The target was the chemotaxis protein CheW, with this sequence: MSITETPMTALTIRLEDELFAVEAGRVREILDLVPITEVPNAPAFVGGLINVRGRVVPLADLRVMFGMDRPEPDQDTRIVVMEVDIDGEPTIAGILADKVHDVTDIEPASIEEAPKVGMRWRPEFIKGIGKRNGGFIIIPDMEQIFSTSDGRSPSSAASEERPAS

The starting minibinder, which served as the first template, was: SAEDRRRELMEDIRKVLRLFVRSIKTPEILRFFIESLMRHIYQEPEPDQRIVDNIVQGYIENREEIRRLRRENIPALIELLVEILIQYLQ

Modelled complex:
């Protein structure tokens, strides 16, 4: 076969009204919602701690990072337990999803750069935009999201240690 | 085994800190983090405050290095925090 790239095999998930793709090969399992240990004063995008077969796994809510609404969980809510790279190190995290859809292939030729203008999210958090059947699937840059941010949006990028009362 | 369980705990703490470390900017936030971690791991509603206090004191004693590593080397900051925690967690 030629030197052409192979399709990206992705798990499609929904966050609010948008479809996102994560690398299927990094997904370890998909869980129904489980009890969450809250961590006060955690970064807003970190939902807490969950137990996965006796191991401590942090839970992330990417809807926070993307400025989305966060409806209450329902019967479609899932936790996608997957490997993500944080500061160059593989880490197991749970990703909260409003719904999990299909595993599908995304052709490399259909993946475009995120627009630098007109996108409501910062392009550095988006690895690419995939096209399929007249729609778009957002491919997030998980490493950039977790490595650059402690849960702050760009408008809060100048945040410092808070003056506690 | 107990040794295997402790090694797994250390690995879990390290992985969790990769998400939390940038937000743990003060001893008070560290206290909340440690309390939540202990409640989760030991399934205890009231974490042993002597352990929490000792870990927080270790942070305070290392605060200058912690501030430097936060600017310069997040992976090294994580390892320092793991070292501080492991002295007191069973």
């Amino acid at each position: 076969m030629s030197i052409t790239e192979t399709p990206m095999t992705a798990l499609t998930i929904r966050l609010e009204d948008e479809l996102f793709a994560v690398e299927a090969g990094r997904v370890r399992e998909i869980l129904d919602l489980v009890p969450i240990t809250e961590v006060p004063n955690a970064p807003a995008f970190v939902g807490g701690l969950i137990n996965v077969r006796g191991r401590v796994v942090p839970l992330a809510d990417l809807r926070v990072m993307f400025g989305m609404d966060r409806p209450e969980p329902d019967q479609d809510t899932r936790i996608v337990v997957m490997e993500v790279d944080i500061d160059g190190e593989p880490t197991i995290a749970g990703i909260l999803a409003d719904k999990v859809h299909d595993v599908t292939d995304i052709e490399p030729a259909s993946i475009e750069e995120a627009p630098k203008v007109g996108m409501r999210w910062r392009p550095e958090f988006i690895k690419g935009i995939g096209k399929r059947n007249g729609g778009f699937i957002i491919i997030p840059d998980m490493e950039q999201i977790f490595s650059t941010s402690d849960g702050r949006s760009p408008s809060s990028a100048a945040s410092e240690e808070r003056p506690a009362s | 085994s107990a040794e295997d369980r402790r090694r797994e705990l250390m690995e879990d703490i390290r992985k969790v800190l990769r998400l939390f470390v940038r937000s743990i900017k003060t001893p008070e936030i560290l206290r909340f983090f440690i309390e939540s971690l202990m409640r989760h791991i030991y399934q205890e509603p009231e974490p042993d405050q002597r352990i929490v206090d000792n870990i927080v004191q270790g942070y305070i004693e290392n605060r200058e290095e912690i501030r430097r590593l936060r600017r310069e080397n997040i992976p090294a900051l994580i390892e320092l925090l793991v070292e501080i925690l492991i002295q007191y967690l069973q």

Every structure and binding outcome described here was predicted by computation rather than measured.

## Design 1: position 8

Mutating binder Glu8 to Ser was predicted to destabilize the complex severely. Glu8, on helix 1, had rested against target Arg55, and the short, neutral serine probably lacked the reach and charge to suit that arginine. The mutant could not be placed reliably, so its contacts were unknown.

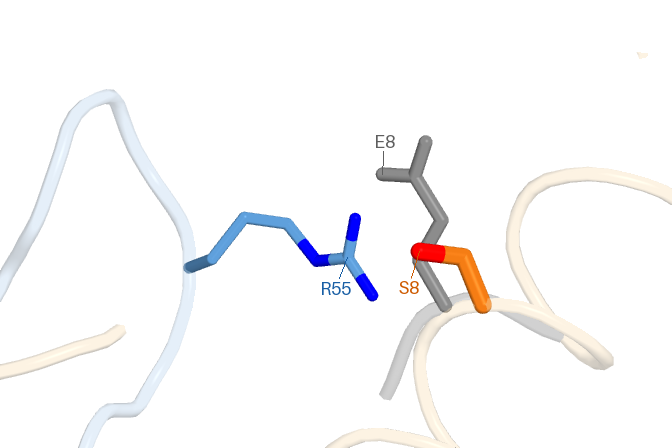
Glu8 to Ser beside target Arg55, with the old side chain in gray, the new one in orange and the target in blue. Each close-up shows one of several predicted models, with close polar atoms joined by dashes; the description keeps to bonds found in a majority of the models.

## Design 2: positions 12 and 19

Asp12 to Met combined with Leu19 to Met ranked far worse than the template. Binder Asp12 had formed a salt bridge with target Arg55 and a hydrogen bond to the Val56 backbone, while binder Leu19 had touched target Pro58 and Ile86. Methionine cannot replace aspartate's polar interactions, but with paired mutations and no dependable binding geometry, neither could be blamed alone.

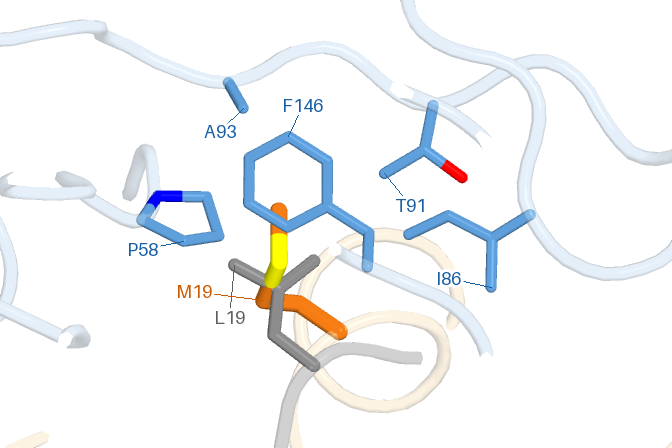
Leu19 to Met near target Pro58, Ile86 and Phe146.

## Design 3: position 19

Predicted affinity was lower with Leu19 to Tyr, and the binder's position became uncertain. The bulky ring and its hydroxyl may have fitted poorly where leucine had met the nonpolar target residues Pro58 and Ile86.

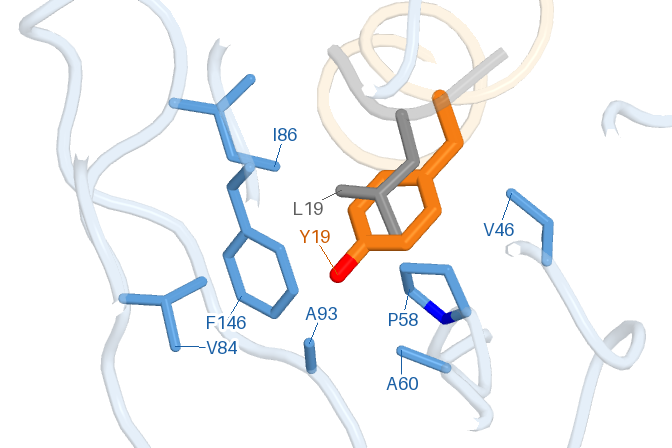
Leu19 to Tyr among target Val46, Pro58, Ile86 and Phe146.

## Design 4: position 20

Phe20 to Leu ranked far better and became the template. On helix 1, phenylalanine had contacted target Val39, Ala42, Pro43 and Val46, whereas leucine kept only Ala42 and Val46. Elsewhere, the binder's Glu8 backbone gained a hydrogen bond to target Arg55, and binder Arg18 reached target Thr91. A smaller hydrophobic side chain may have let the whole helix settle more comfortably.

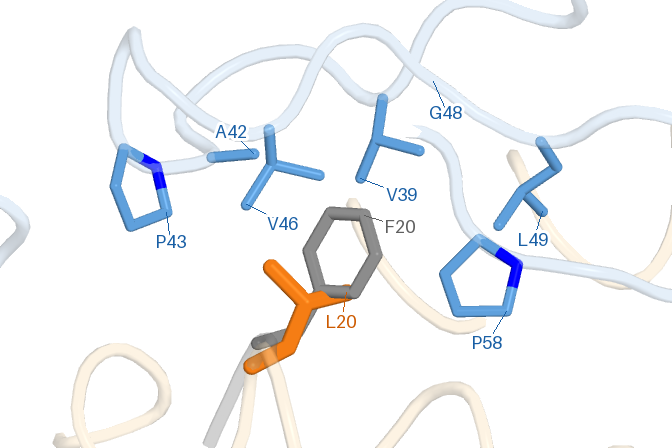
Phe20 to Leu with target Val39, Ala42, Pro43 and Val46.

## Design 5: positions 34 and 40

Together, Ile34 to Val and His40 to Ala were predicted to stabilize the complex, and both helix 2 mutations were carried forward. Position 34 had no lasting target contact before or after. Ala40 gave up histidine's hydrogen bonds to target Thr37 and the Ile50 backbone, but stayed against Thr37, Leu49 and Val56 and bonded to Asn51 through its own backbone. Binder Ile29 and Gln43 also picked up target Asn41 and Asn51, respectively, although the binder's Glu8 backbone bond was lost. Less bulk at position 40 plausibly helped, but its effect was not isolated.

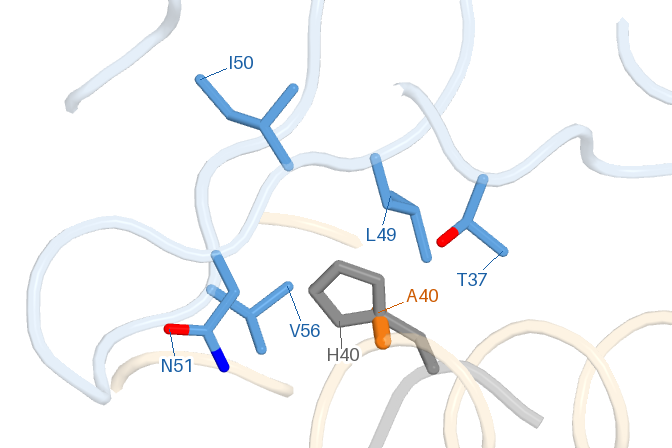
His40 to Ala with target Thr37, Leu49, Ile50, Asn51 and Val56.

## Design 6: positions 32 and 54

Phe32 to Gly with Asn54 to Ser left the ranking essentially unchanged, so the template was kept. The binder's Phe32 ring had leaned on target Pro40, which glycine only grazed, and position 54 on helix 3 had no steady contact either way. The ring therefore seemed dispensable.

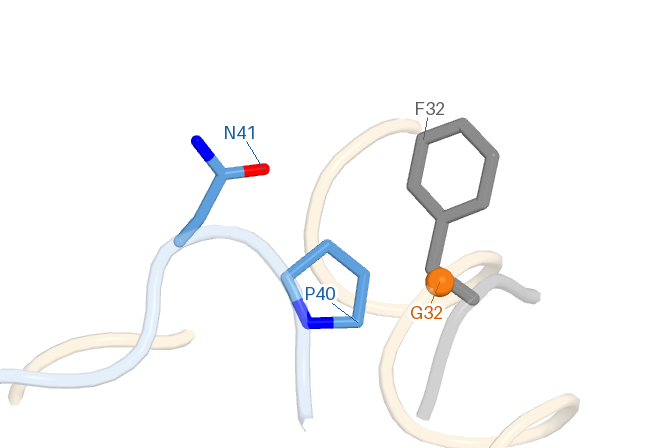
Phe32 to Gly beside target Pro40 and Asn41.

## Design 7: positions 18 and 40

With Arg18 to Tyr and Ala40 to Asn, predicted affinity was much lower. Binder Tyr18 still touched target Glu89, but without arginine's complementary charge, and it lost Thr91. Binder Asn40 restored the hydrogen bonds to target Thr37 and the Ile50 backbone. Burying a polar group means stripping away its water, a cost those bonds may not have repaid, although either mutation could have caused the drop.

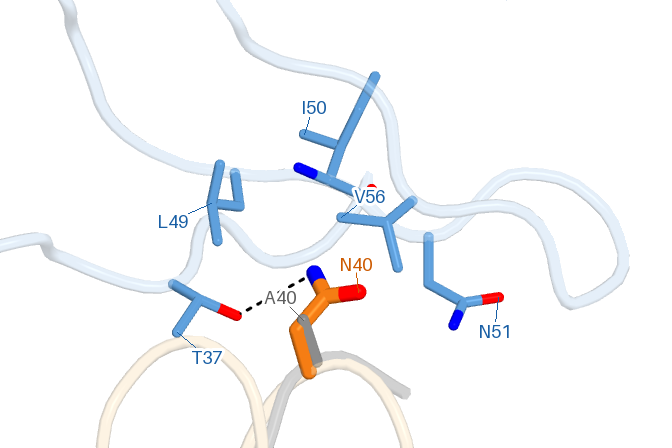
Ala40 to Asn among target Thr37, Leu49, Ile50, Asn51 and Val56.

## Design 8: positions 19 and 39

The pair Leu19 to Ser and Arg39 to Thr ranked far worse. Binder Leu19 had nestled among target Phe45, Val46, Pro58 and Ile86, a patch that serine hardly reached, and binder Val16 also lost target Pro58. Thr39 sat more firmly against target Thr37 than arginine had. Lost hydrophobic packing at position 19 was the likelier cause.

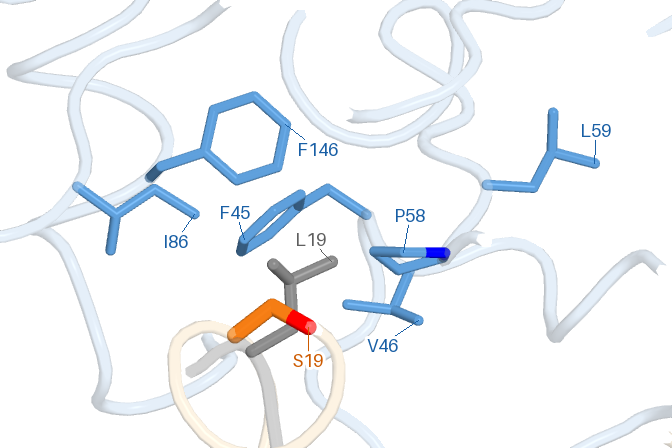
Leu19 to Ser facing target Phe45, Val46, Pro58 and Ile86.

## Design 9: position 32

Phe32 to Asn made no appreciable difference to predicted affinity and was not kept. Asparagine held the contact with target Pro40 and added a hydrogen bond to Asn41, which may simply have replaced a comparable bond to water.

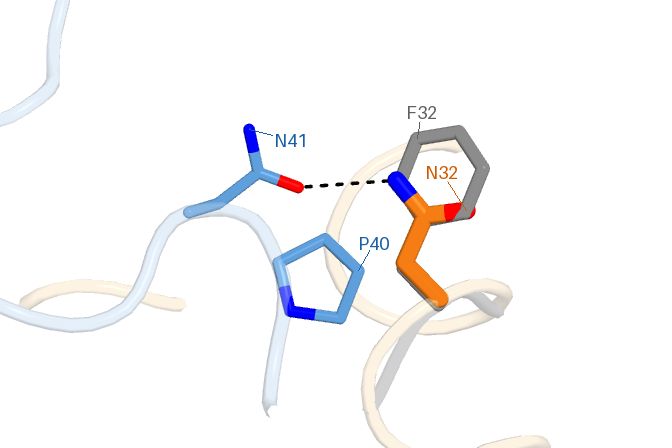
Phe32 to Asn next to target Pro40 and Asn41.

## Design 10: positions 15 and 32

Lys15 to Asn plus Phe32 to Gly ranked better, and both entered the template. Binder Lys15 had hydrogen-bonded to the target's Val56 backbone, but also held a positive charge close to Arg55. Asn15 kept the packing with target Pro58, Thr91 and Ile92 and bonded to the Ile92 backbone instead. Gly32 only brushed target Pro40 and had been part of a neutral pair in design 6. The gain therefore probably came from position 15, through relief of charge repulsion, the new hydrogen bond, or both.

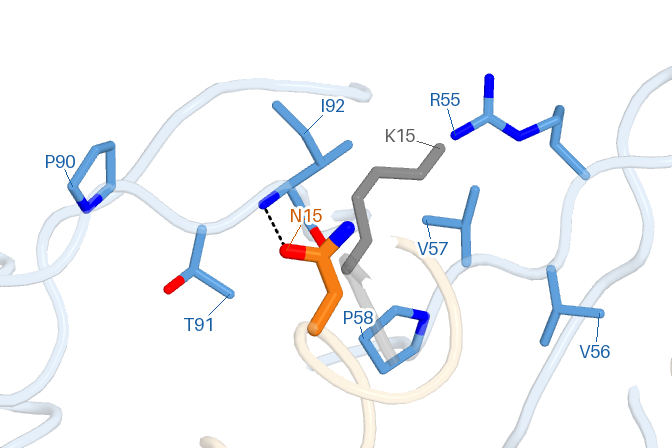
Lys15 to Asn with target Arg55, Val56, Pro58, Thr91 and Ile92.

## Design 11: position 40

Ala40 to Val ranked level with the template, so alanine stayed. Valine retained target Leu49 and Val56 and added packing against Ile50 and Asn51. Among other shifts, binder Ile41 and Gln43 lost their contacts with target Val56 and Asn51, so gains and losses may have cancelled.

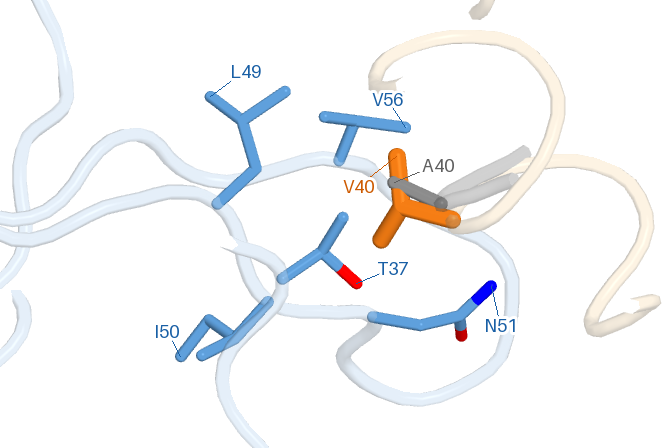
Ala40 to Val near target Leu49, Ile50, Asn51 and Val56.

## Design 12: positions 15 and 87

Predicted affinity held steady with Asn15 to Asp and Gln87 to Arg, and neither was adopted. Binder Asp15 reproduced asparagine's contacts, including the bond to the target's Ile92 backbone, while position 87 on helix 4 made no persistent contact. A negative charge at position 15 appeared to offer nothing over a neutral amide.

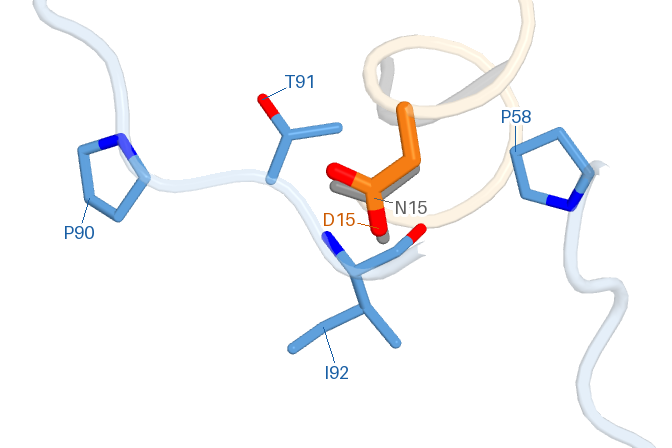
Asn15 to Asp with target Pro58, Pro90, Thr91 and Ile92.

## Design 13: position 19

Leu19 to Asn was predicted to destabilize the complex. Of leucine's target partners, Phe45, Val46, Pro58 and Ile86, asparagine retained only Pro58, and binder Asn15 lost its own contact with that proline. Since asparagine is not much smaller than leucine, this suggested that the site needed nonpolar character as well as a suitable size.

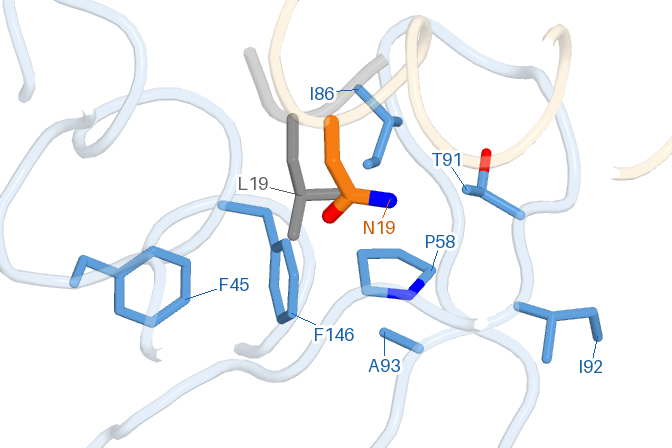
Leu19 to Asn near target Phe45, Pro58 and Ile86.

## Design 14: positions 15 and 29

Combining Asn15 to Asp with Ile29 to Glu gave a similar ranking, and the template remained. Aspartate again preserved the contacts at position 15. Binder Glu29 largely withdrew from target Asn41, which isoleucine had touched, and binder Arg18 gained a hydrogen bond to target Thr91. These changes were presumably minor or offset each other.

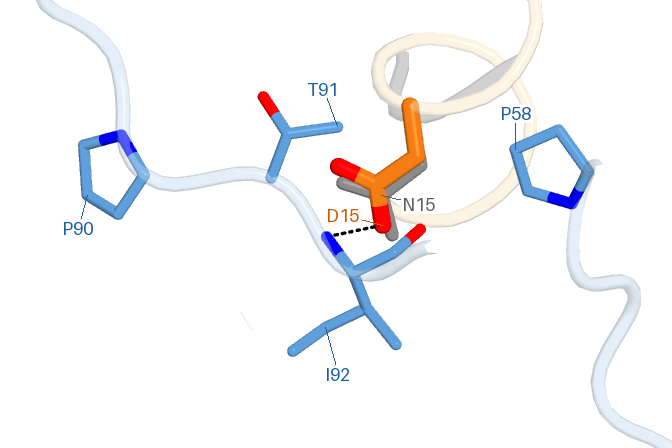
Asn15 to Asp beside target Pro58, Thr91 and Ile92.

## Design 15: position 18

Arg18 to Thr was predicted neither to stabilize nor to destabilize the complex, and was left out. Arginine had lain along target Glu89 and Thr91 and bonded to the Pro90 backbone. Threonine met target Ile86 and Thr91, while binder Leu19 lost target Val46. A positive charge here thus seemed unnecessary, making its loss alone a poor explanation for design 7.

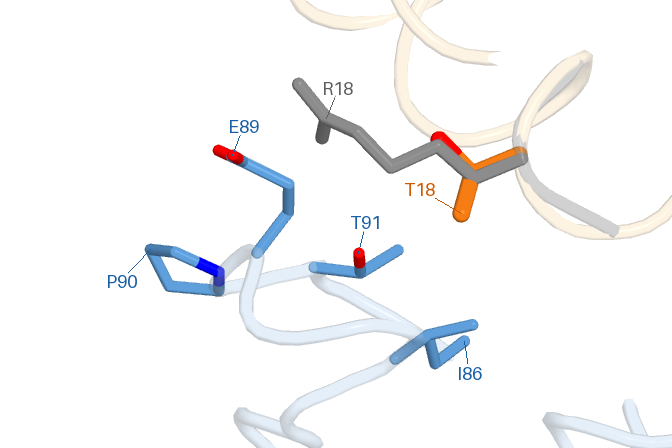
Arg18 to Thr with target Ile86, Glu89, Pro90 and Thr91.

## Design 16: positions 36 and 39

Ser36 to His with Arg39 to Tyr ranked about the same and was not carried forward. Binder Ser36 had bonded to the target's Glu38 backbone and touched Val39, whereas histidine lay against Thr37 and Pro40. Binder Tyr39 and Ala40 also settled onto target Thr37, so added packing may have made up for the missing hydrogen bond.

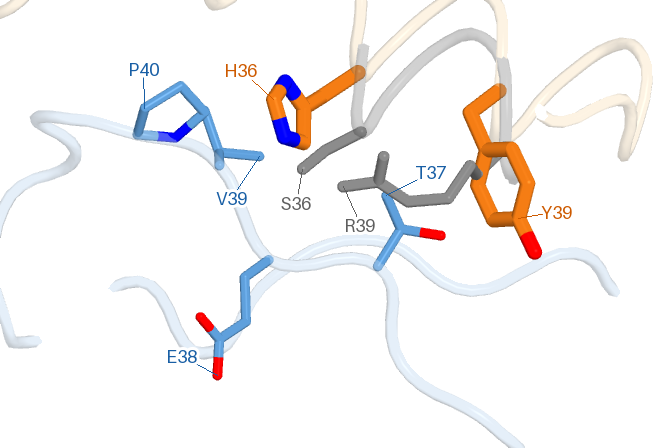
Ser36 to His and Arg39 to Tyr along target Thr37, Glu38, Val39 and Pro40.

## Design 17: position 22

After Arg22 to His, predicted affinity was comparable, and the template kept arginine. The mutation traded a salt bridge with target Asp87 for contact with target Asp150, suggesting that this charge pair was replaceable.

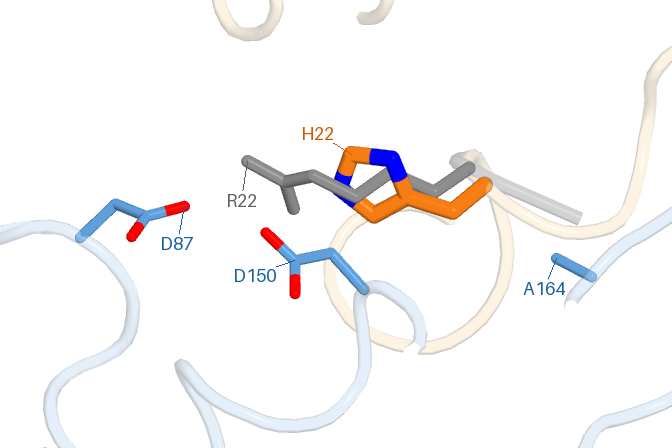
Arg22 to His with target Asp87, Asp150 and Ala164.

## Design 18: positions 11 and 39

Glu11 to Gln together with Arg39 to Tyr ranked on a par with the template and did not replace it. Binder Gln11 lost glutamate's salt bridge and scarcely reached target Arg55, while Tyr39 rested on target Thr37, which arginine had only skimmed. Either the bridge contributed little or the tyrosine compensated.

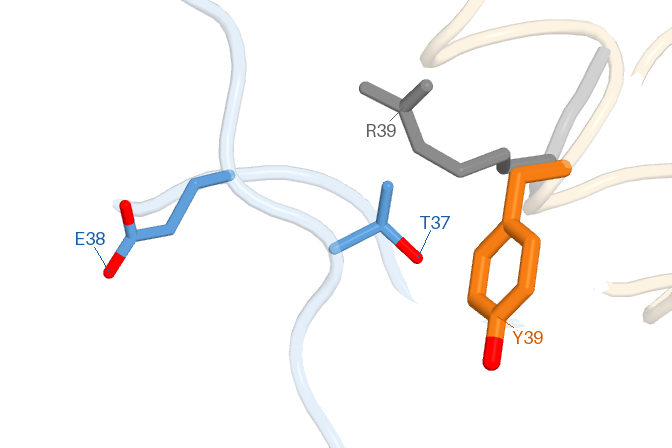
Arg39 to Tyr beside target Thr37 and Glu38.

## What the predictions favor

Design 10 was the best overall and ranked far better than the start. It carried Lys15 to Asn, Phe20 to Leu, Phe32 to Gly, Ile34 to Val and His40 to Ala, and its interface was predicted with confidence.

Its sequence was: SAEDRRRELMEDIRNVLRLLVRSIKTPEILRGFVESLMRAIYQEPEPDQRIVDNIVQGYIENREEIRRLRRENIPALIELLVEILIQYLQ

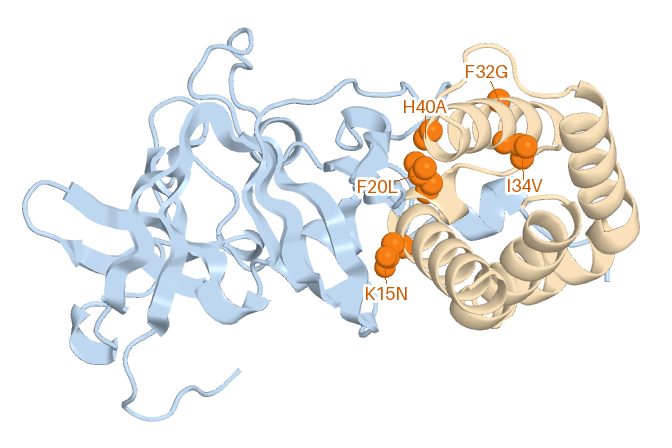
The whole final complex, with CheW in pale blue, the binder in pale orange and the side chains that differ from the start as orange spheres.

Against CheW, the predictions favor a hydrophobic core on binder helix 1, with Leu19 against target Phe45, Val46, Pro58 and Ile86, and Leu20 against target Ala42 and Val46. Beside it, they favor acidic residues facing target Arg55, particularly Glu8 and probably Asp12, and Asn or Asp at position 15 to bond with the target's Ile92 backbone. On helix 2, a small nonpolar residue at position 40, Ala or Val, suits target Leu49 and Val56.

The choices to avoid are aromatic or polar residues at binder position 19, phenylalanine at 20 and serine at 8. Paired mutations also argue, less firmly, against lysine at 15 and histidine or asparagine at 40. Binder positions 11, 22, 29, 32, 36 and 39 looked more permissive, and 18 accepted threonine. Overall, side chains of fitting size and polarity appeared to matter more for predicted affinity than extra contacts did.